# Mutating an antibody against a Desulfurella cytochrome c domain

The target is a cytochrome c domain-containing protein from Desulfurella.

Target sequence: MKKYLFCFVGLMLAAPVVSNAANIQHGRQLFESICAPCHGSNAQGNVGPNIVDQSVKKIEWALNNVGMMKPVKSSNPQLNNVQNIKDISAFLHTLKK

Starting antibody Fv, numbered sequentially along each chain: VH: QVQLVQSGAEVKKPGSSVKVSCKASGGISKYDVISWVRQAPGQGLEWMGWILPSISLTNYAQKFQGRVIITADESSNTAYMELNSLKSEDTAVYYCAKMVPMRDPNGNGGNVPVIAIWGQGTMVTVSS VL: DIVLTQTPLSLPVSLGDQASISCRSSQSLVDSDGNNRLHWYLQKPGQSPKLLIYKASNRYSGVPDRFSGSGSGTDFTLKISRVEAEDLGVYFCSQTYDVEAITFGAGTKLELK

Co-folded model of the target and the binder:
Amino acid sequence: MKKYLFCFVGLMLAAPVVSNAANIQHGRQLFESICAPCHGSNAQGNVGPNIVDQSVKKIEWALNNVGMMKPVKSSNPQLNNVQNIKDISAFLHTLKK
Amino acid sequence: QVQLVQSGAEVKKPGSSVKVSCKASGGISKYDVISWVRQAPGQGLEWMGWILPSISLTNYAQKFQGRVIITADESSNTAYMELNSLKSEDTAVYYCAKMVPMRDPNGNGGNVPVIAIWGQGTMVTVSS
Amino acid sequence: DIVLTQTPLSLPVSLGDQASISCRSSQSLVDSDGNNRLHWYLQKPGQSPKLLIYKASNRYSGVPDRFSGSGSGTDFTLKISRVEAEDLGVYFCSQTYDVEAITFGAGTKLELK
Repeated sequence: MKKYLFCFVGLMLAAPVVSNAANIQHGRQLFESICAPCHGSNAQGNVGPNIVDQSVKKIEWALNNVGMMKPVKSSNPQLNNVQNIKDISAFLHTLKK
Repeated sequence: QVQLVQSGAEVKKPGSSVKVSCKASGGISKYDVISWVRQAPGQGLEWMGWILPSISLTNYAQKFQGRVIITADESSNTAYMELNSLKSEDTAVYYCAKMVPMRDPNGNGGNVPVIAIWGQGTMVTVSS
Repeated sequence: DIVLTQTPLSLPVSLGDQASISCRSSQSLVDSDGNNRLHWYLQKPGQSPKLLIYKASNRYSGVPDRFSGSGSGTDFTLKISRVEAEDLGVYFCSQTYDVEAITFGAGTKLELK
């Protein structure tokens, strides 16, 4: 959530921020379908750790390096798309504590 | 009350396999994890592994890696544990247990996975 | 693997006594959110284990208030303020700090003198 700039101005403004903005709703949908079983519905943990406020860099690192998360990436090819990871991270930054 | 009902006792010969079932009559939530724990006669508890059925994620104790296979059928709310290449040392009661994320009653703190609900146990006897 | 050492291994009591059981971990069980990932179970003769205390100090649903848990980090204690006949059995501590290698203490048998 911090420092991300969201713009609801469709395409009618010269809004360079529209096409590059993280999509929090899409991030929530990805989180709920892919991440939540291991990390809990509020991202505060289950068998996987608390990931509230998790950065794009750390999410990508974990998907490639953590033993339990590698099969998740293999089963969910949409996680290879960096924009999808940005959306997930943006959603995680909206969660408290 | 009984939320996890396991299959009946089994007698097996060394070298064979056993597959124990565990039906969750109250259902399995998206976040529930089914663990398997065994207890040899007169001994303590030994964790074998778990499955998160909603995404078919498994984790096995190092001791059992290569001999244990844990699976689940989400449509029937049933988990299974198969132990191969049985030895007499595998004679034990085998428990399934539901592991759920739990937080403090006051609403503070994060979730921690906790083995909360146990099946009745299945005695597996391995003898020649 | 995380080793949980319970003391005593056998605890003879009279009904009405206070009982105290120790669980010591080979490493801290405090997670990055400050949770103690240590839990207590009772296994009565011929029965499955049942959860008593989770996260070191929280009573599970239906557990009488004569049971209390305390401690943090590596040292944990389960207390029973007034032992009743239904409390007899084997008490286990368990950790879920390492969910890839869940472990149990060896158990403490609470039995009548």

All structures and binding effects here are model predictions, and experiments might show something different.

## Step 1: Heavy-chain L52F and G110V

With heavy-chain L52F and G110V, computed binding goes down. F52 keeps leucine's contacts with the target's P37 and C38 and also reaches V47. V110 rests against target N50, whereas the glycine only grazed Q44, and heavy-chain L57 picks up target M68. The added contacts do not explain the decline, and both mutations are dropped.

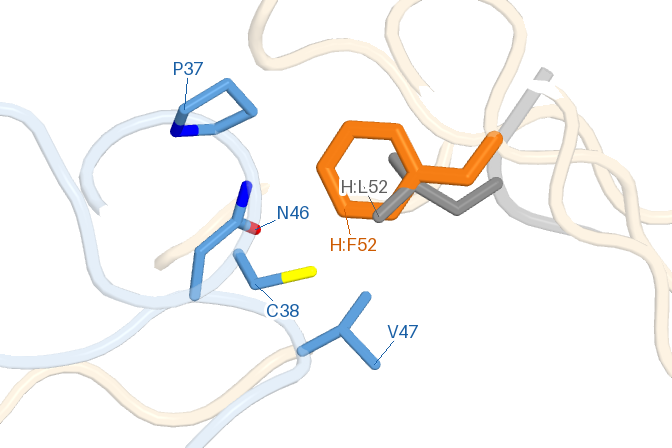
Heavy-chain L52F, with the old side chain in gray, the new one in orange, and target P37, C38, N46 and V47 in blue. The close-ups each come from a single predicted structure, whose polar contacts are dashed; the text follows the consensus of the predictions, so the two can differ.

## Step 2: Heavy-chain K30R and I115L

Heavy-chain K30R and I115L together outperform the starting design in silico. Like the lysine, R30 hydrogen bonds to the backbone of target E32 and lies against P37. Position 115 makes no lasting contact as either residue, while heavy-chain N111 gains one with target Q44.

Arginine's broad guanidinium group may serve the backbone bond better, but the leucine could also help by shaping CDR-H3. Both mutations are carried forward.

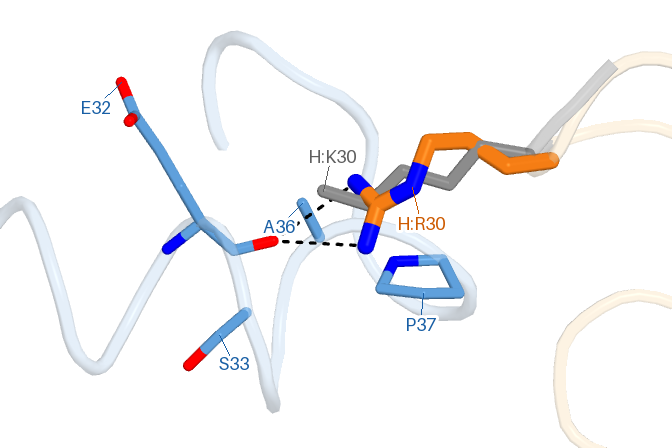
Heavy-chain K30R beside target E32, S33, A36 and P37.

## Step 3: Heavy-chain Y31N and light-chain V99P

Pairing heavy-chain Y31N with light-chain V99P sends computed binding sharply down from the best design so far. Y31 lies across target A36, P37 and S41. Asparagine keeps the backbone hydrogen bond to N46 but trades that coverage for bonds to the A36 and P37 backbone. Light-chain 99, meanwhile, loses target M68 and only skims V47.

Small polar contacts may be a poor substitute for a broad ring, though the proline could share the blame. Neither is kept.

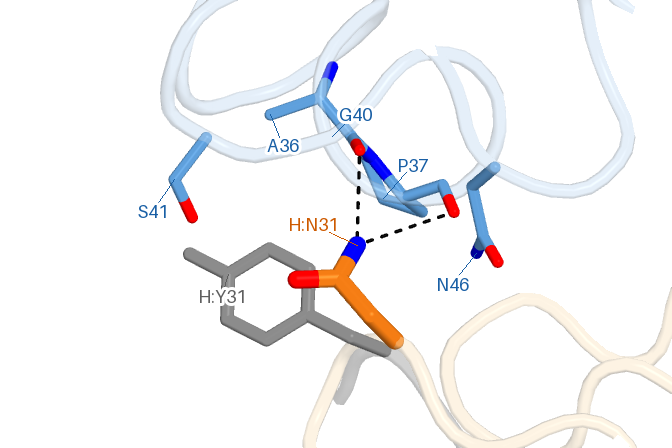
Heavy-chain Y31N near target A36, P37, G40, S41 and N46, with the old binder laid onto the new pose.

## Step 4: Heavy-chain R30M and light-chain D33S

The variant with heavy-chain R30M and light-chain D33S is inferior by the score. Methionine still meets target P37, but its side chain cannot donate a hydrogen bond to the E32 backbone. Light-chain S33 gives up the aspartate's faint contacts with target N50 and K97. The missing bond is a plausible cause, although the mutations are not separated. Both are discarded.

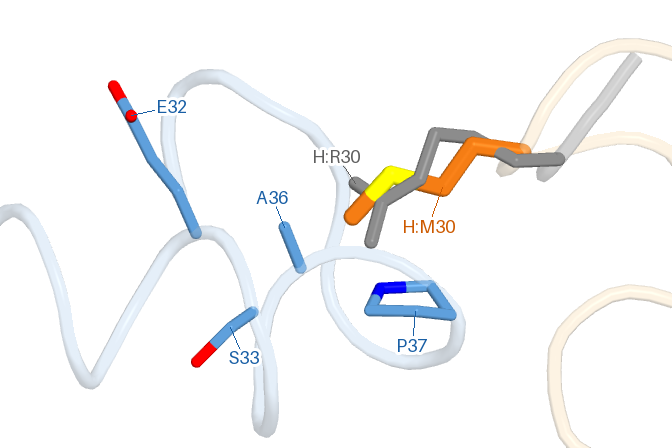
Heavy-chain R30M with target E32, S33, A36 and P37.

## Step 5: Heavy-chain N111Q and light-chain E100Q

Heavy-chain N111Q and light-chain E100Q leave computed binding about level. Q111 still touches target Q44 and hydrogen bonds to the G45 backbone, but loses asparagine's backbone-to-backbone bond with Q44 and its snug fit against G45. Light-chain Q100 meets target M68 as glutamate did, which suggests that the charge is dispensable. The best design so far stands.

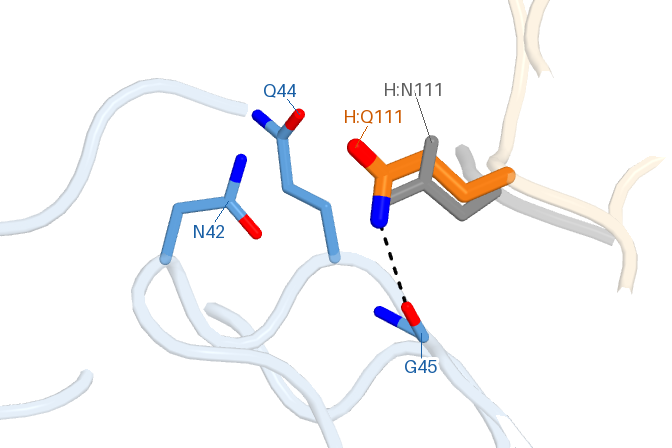
Heavy-chain N111Q next to target N42, Q44 and G45.

## Step 6: Heavy-chain P101F and G110S

Heavy-chain P101F and G110S underperform by a wide margin in silico. F101 extends proline's contact with target N46 to V47, and S110 hydrogen bonds to N50, which the glycine merely brushed.

These gains do not account for the outcome. A bulky ring at 101, or the loss of glycine's flexibility at 110, might strain CDR-H3. The pair is set aside.

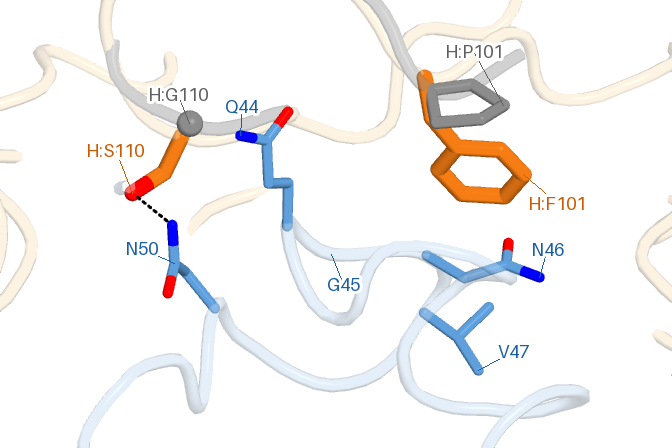
Heavy-chain P101F and G110S with target Q44, G45, N46, V47 and N50.

## Step 7: Heavy-chain L57M and light-chain E100Y

Combining heavy-chain L57M with light-chain E100Y gives a near tie by the score. L57 scarcely reaches target C38, while the longer, flexible methionine settles against both C38 and M68. Light-chain Y100 keeps the M68 contact that glutamate made. The fuller nonpolar packing brings no net gain in this pairing, so neither mutation is adopted.

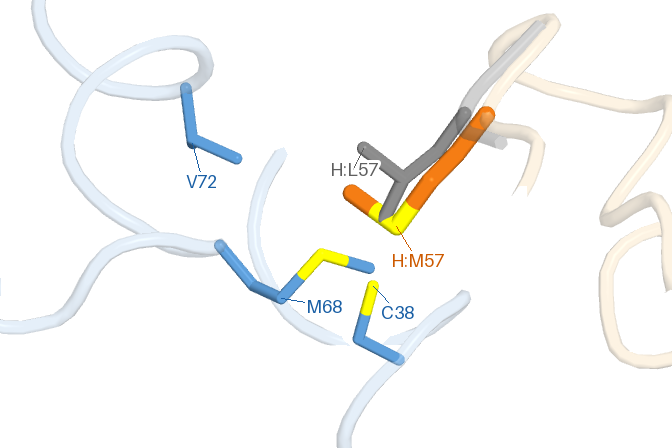
Heavy-chain L57M near target C38, M68 and V72.

## Step 8: Heavy-chain L52F and L57Y

Computed binding falls with heavy-chain L52F and L57Y. F52 again adds target V47 to its P37 and C38 contacts. Y57 swaps a marginal contact with C38 for one with M68, and light-chain V99 gains V47.

Both variants containing F52 have lost ground, hinting that leucine fits this spot better, though F52 is never tried alone. Both leucines stay.

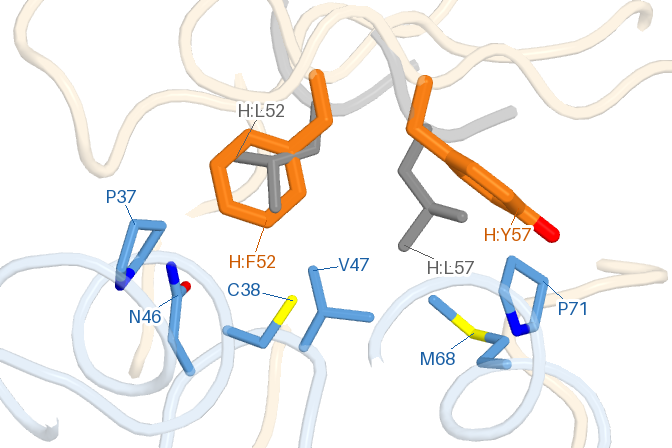
Heavy-chain L52F and L57Y among target P37, C38, N46, V47, M68 and P71.

## Step 9: Heavy-chain V33L and N111L

Heavy-chain V33L with N111L underperforms the best design so far in silico. L33 touches target V47 as valine did, and light-chain V99 now reaches it too. L111 stays against Q44 and G45, but the hydrogen bonds to their backbone disappear.

Glutamine kept the G45 bond in step 5 without an overall loss, so an amide at 111 may matter. Crowding by L33 is also possible. The variant is dropped.

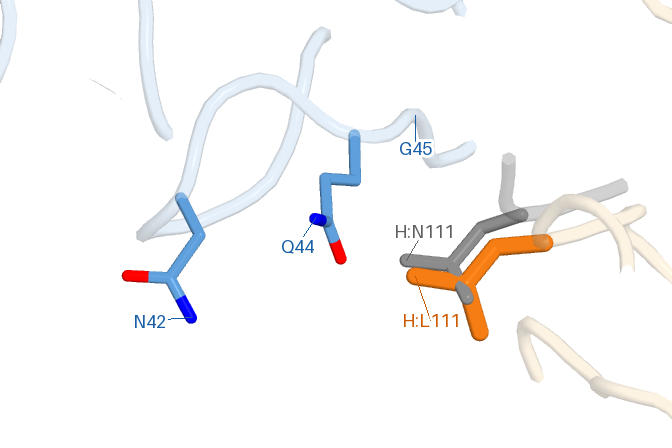
Heavy-chain N111L beside target N42, Q44 and G45.

## Step 10: Heavy-chain R30S and P113N

The design carrying heavy-chain R30S and P113N is far inferior by the score. The short serine loses the bond to target E32 and hardly reaches P37. N113 forms hydrogen bonds with N46 but gives up proline's contact with V47, and heavy-chain N111 loses its backbone bond to Q44.

The new polar contacts apparently cannot offset the lost reach at 30 and the lost nonpolar ring at 113. Neither mutation is retained.

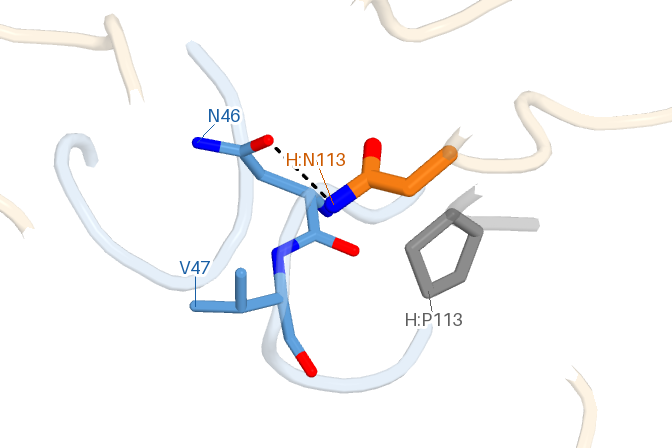
Heavy-chain P113N against target N46 and V47.

## Step 11: Heavy-chain N59M and P101T

With heavy-chain N59M and P101T, computed binding hardly moves. M59 firms up a glancing contact with target M68, and T101 takes proline's place against N46. Elsewhere on the heavy chain, R30 loses target P37 and N111 loses its backbone bond to Q44.

Gains and losses may cancel, and position 101 seems to accept a compact residue other than proline. The best design so far is unchanged.

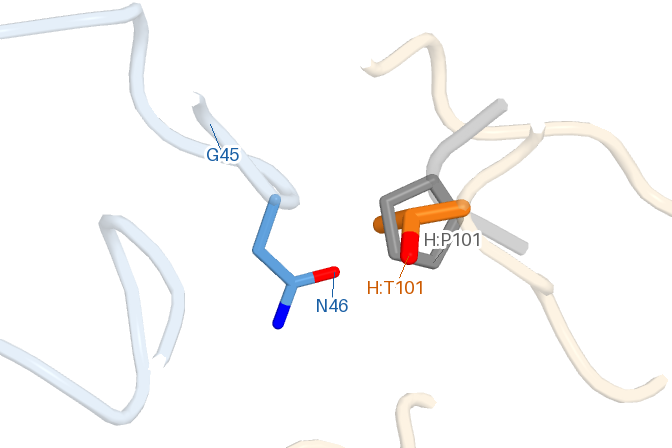
Heavy-chain P101T with target G45 and N46.

## Step 12: Heavy-chain R30Y and I55T

Introducing heavy-chain R30Y and I55T lowers computed binding. Y30 preserves both the bond to the target's E32 backbone and the P37 contact, and T55 still touches P37, so the contacts leave the decline unexplained. Losing a positive charge near E32 could matter, as could putting a smaller, more polar residue against the proline ring. Both are left behind.

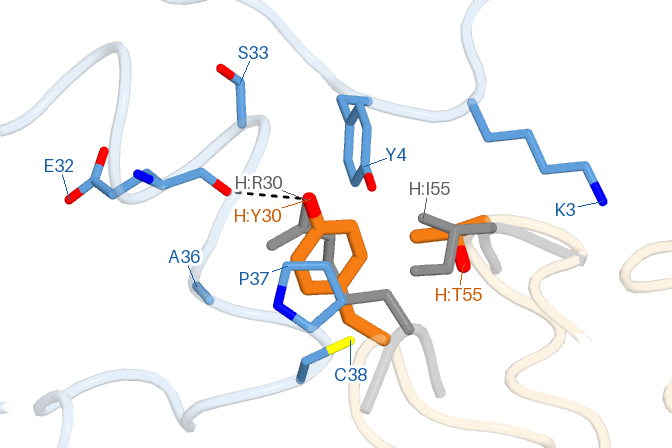
Heavy-chain R30Y and I55T near target E32, S33, A36, P37 and C38, with K3 and Y4 also drawn.

## Step 13: Heavy-chain Y31F and G110R

Heavy-chain Y31F and G110R prove inferior by the score. F31 keeps tyrosine's contacts with target A36, P37, S41 and N46 and adds G40. R110 only brushes Q44, and heavy-chain R30 slips off P37.

The missing hydroxyl may count, but every variant that replaces G110 has also lost ground, so the loop may need glycine there. Neither mutation is carried forward.

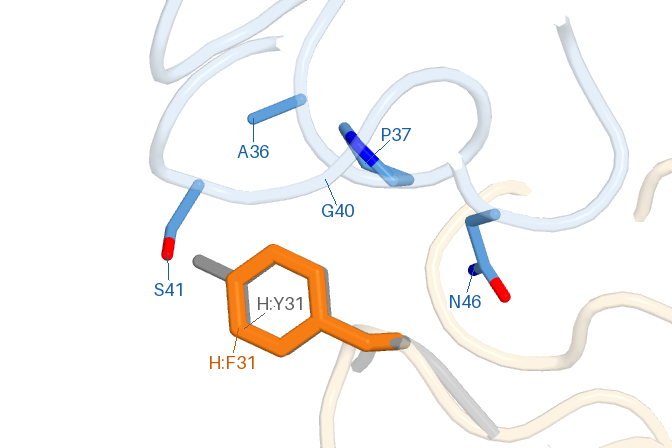
Heavy-chain Y31F over target A36, P37, G40, S41 and N46.

## Step 14: Heavy-chain R30I and V33G

Computed binding drops steeply with heavy-chain R30I and V33G. The variant cannot be placed reliably on the target, so its contacts are unknown. On chemical grounds, isoleucine cannot replace arginine's hydrogen bond to target E32, and glycine removes the side chain that met V47. The design keeps R30 and V33.

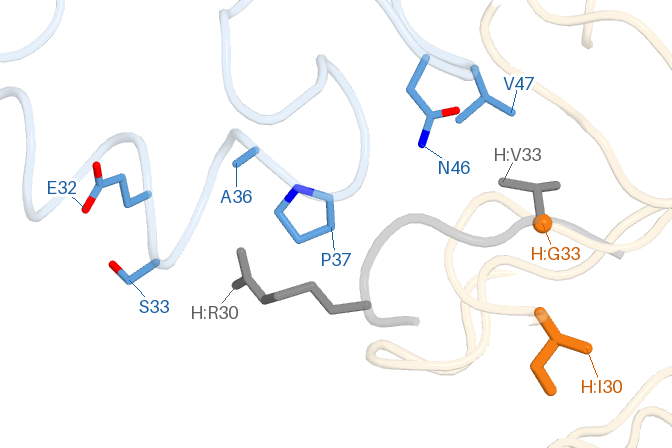
Heavy-chain R30I and V33G near target E32, P37, N46 and V47, with the variant laid onto the earlier design's pose.

## Step 15: Heavy-chain Y31R and L52S

Heavy-chain Y31R plus L52S underperforms heavily in silico. Here too the predicted pose is too uncertain to read. Both original residues rest on target P37, with Y31 also covering A36 and S41, and L52 meeting C38. Substituting a charged residue and a small polar one probably undoes that largely nonpolar fit. Both are rejected.

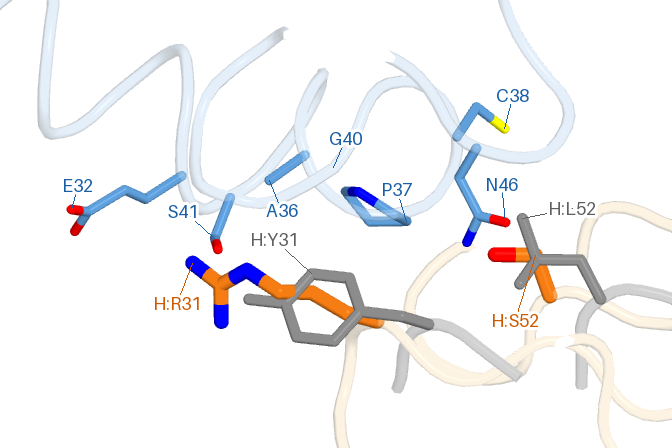
Heavy-chain Y31R and L52S with target E32, A36, P37, C38, G40, S41 and N46.

## Step 16: Heavy-chain L57M and light-chain Y97L

With heavy-chain L57M and light-chain Y97L, computed binding goes up. M57 turns leucine's marginal contact with target C38 into a steady one. Light-chain 97 makes no persistent contact before or after.

Because L57M gave only a tie in step 7, methionine cannot take the credit alone. L97 may act indirectly through loop shape, or E100Y may have masked a benefit earlier. Both mutations join the best design so far.

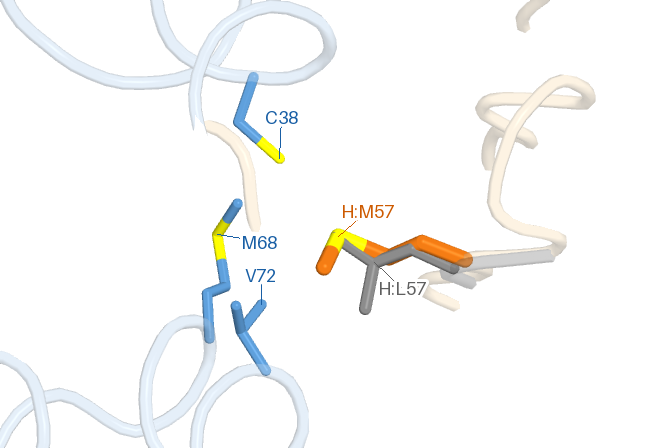
Heavy-chain L57M beside target C38, M68 and V72.

## Step 17: Heavy-chain N59L and P113G

Heavy-chain N59L and P113G come out far inferior by the score. L59 makes firmer contact with target M68, and heavy-chain M99 picks up V47. G113, however, loses proline's contact with V47 and only grazes N46.

Both variants that replace P113 fall a long way, suggesting that its rigid, nonpolar ring matters, though each has a second mutation. Neither change is kept.

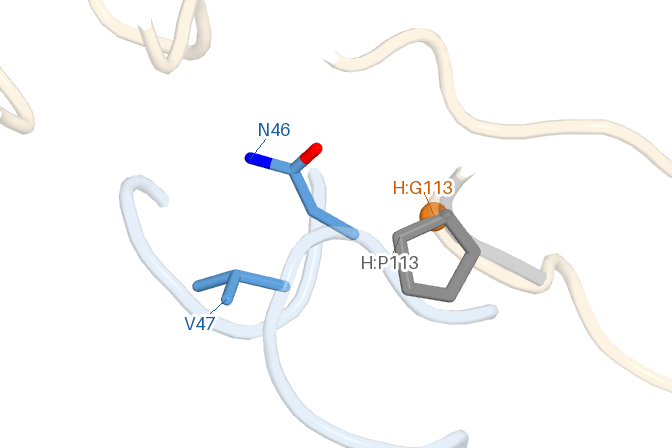
Heavy-chain P113G next to target N46 and V47.

## The final design

The best design overall comes from step 16 and carries heavy-chain K30R, L57M and I115L with light-chain Y97L. It far outperforms the start in silico, and its predicted interface is of moderate confidence.

Final sequence: VH: QVQLVQSGAEVKKPGSSVKVSCKASGGISRYDVISWVRQAPGQGLEWMGWILPSISMTNYAQKFQGRVIITADESSNTAYMELNSLKSEDTAVYYCAKMVPMRDPNGNGGNVPVLAIWGQGTMVTVSS VL: DIVLTQTPLSLPVSLGDQASISCRSSQSLVDSDGNNRLHWYLQKPGQSPKLLIYKASNRYSGVPDRFSGSGSGTDFTLKISRVEAEDLGVYFCSQTLDVEAITFGAGTKLELK

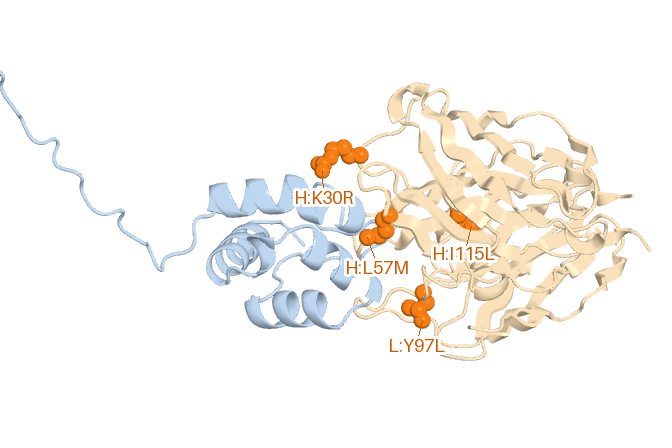
The final complex, with the target in pale blue, the binder in pale orange, and side chains that differ from the start as orange spheres.

## What this target wants from a binder

Mutations came in pairs, so preferences at single positions remain inferences. Along the target's helical stretch from E32 to C38, the predictions favor a long, positively charged hydrogen-bond donor at heavy-chain 30, with arginine in the best design. They also favor tyrosine at heavy-chain 31 and the nonpolar L52, I55 and M57 around target P37 and C38.

At the target's Q44 to V47 loop, they favor an amide at heavy-chain 111 to bond with the backbone, proline at 113, valine at 33 and a compact residue at 101. Heavy-chain R103 also hydrogen bonds to Q44 in the final model. Heavy-chain W50, never mutated, spans target V47 and M68. Light-chain V99 and E100 also meet M68, and position 100 appears tolerant of change.

The predictions argue against short or nonpolar residues at heavy-chain 30, polar replacements around target P37, and giving up heavy-chain G110 or P113. They also discourage extra bulk at heavy-chain 52 and 101, where variants with larger rings touch more of the target yet have weaker computed binding.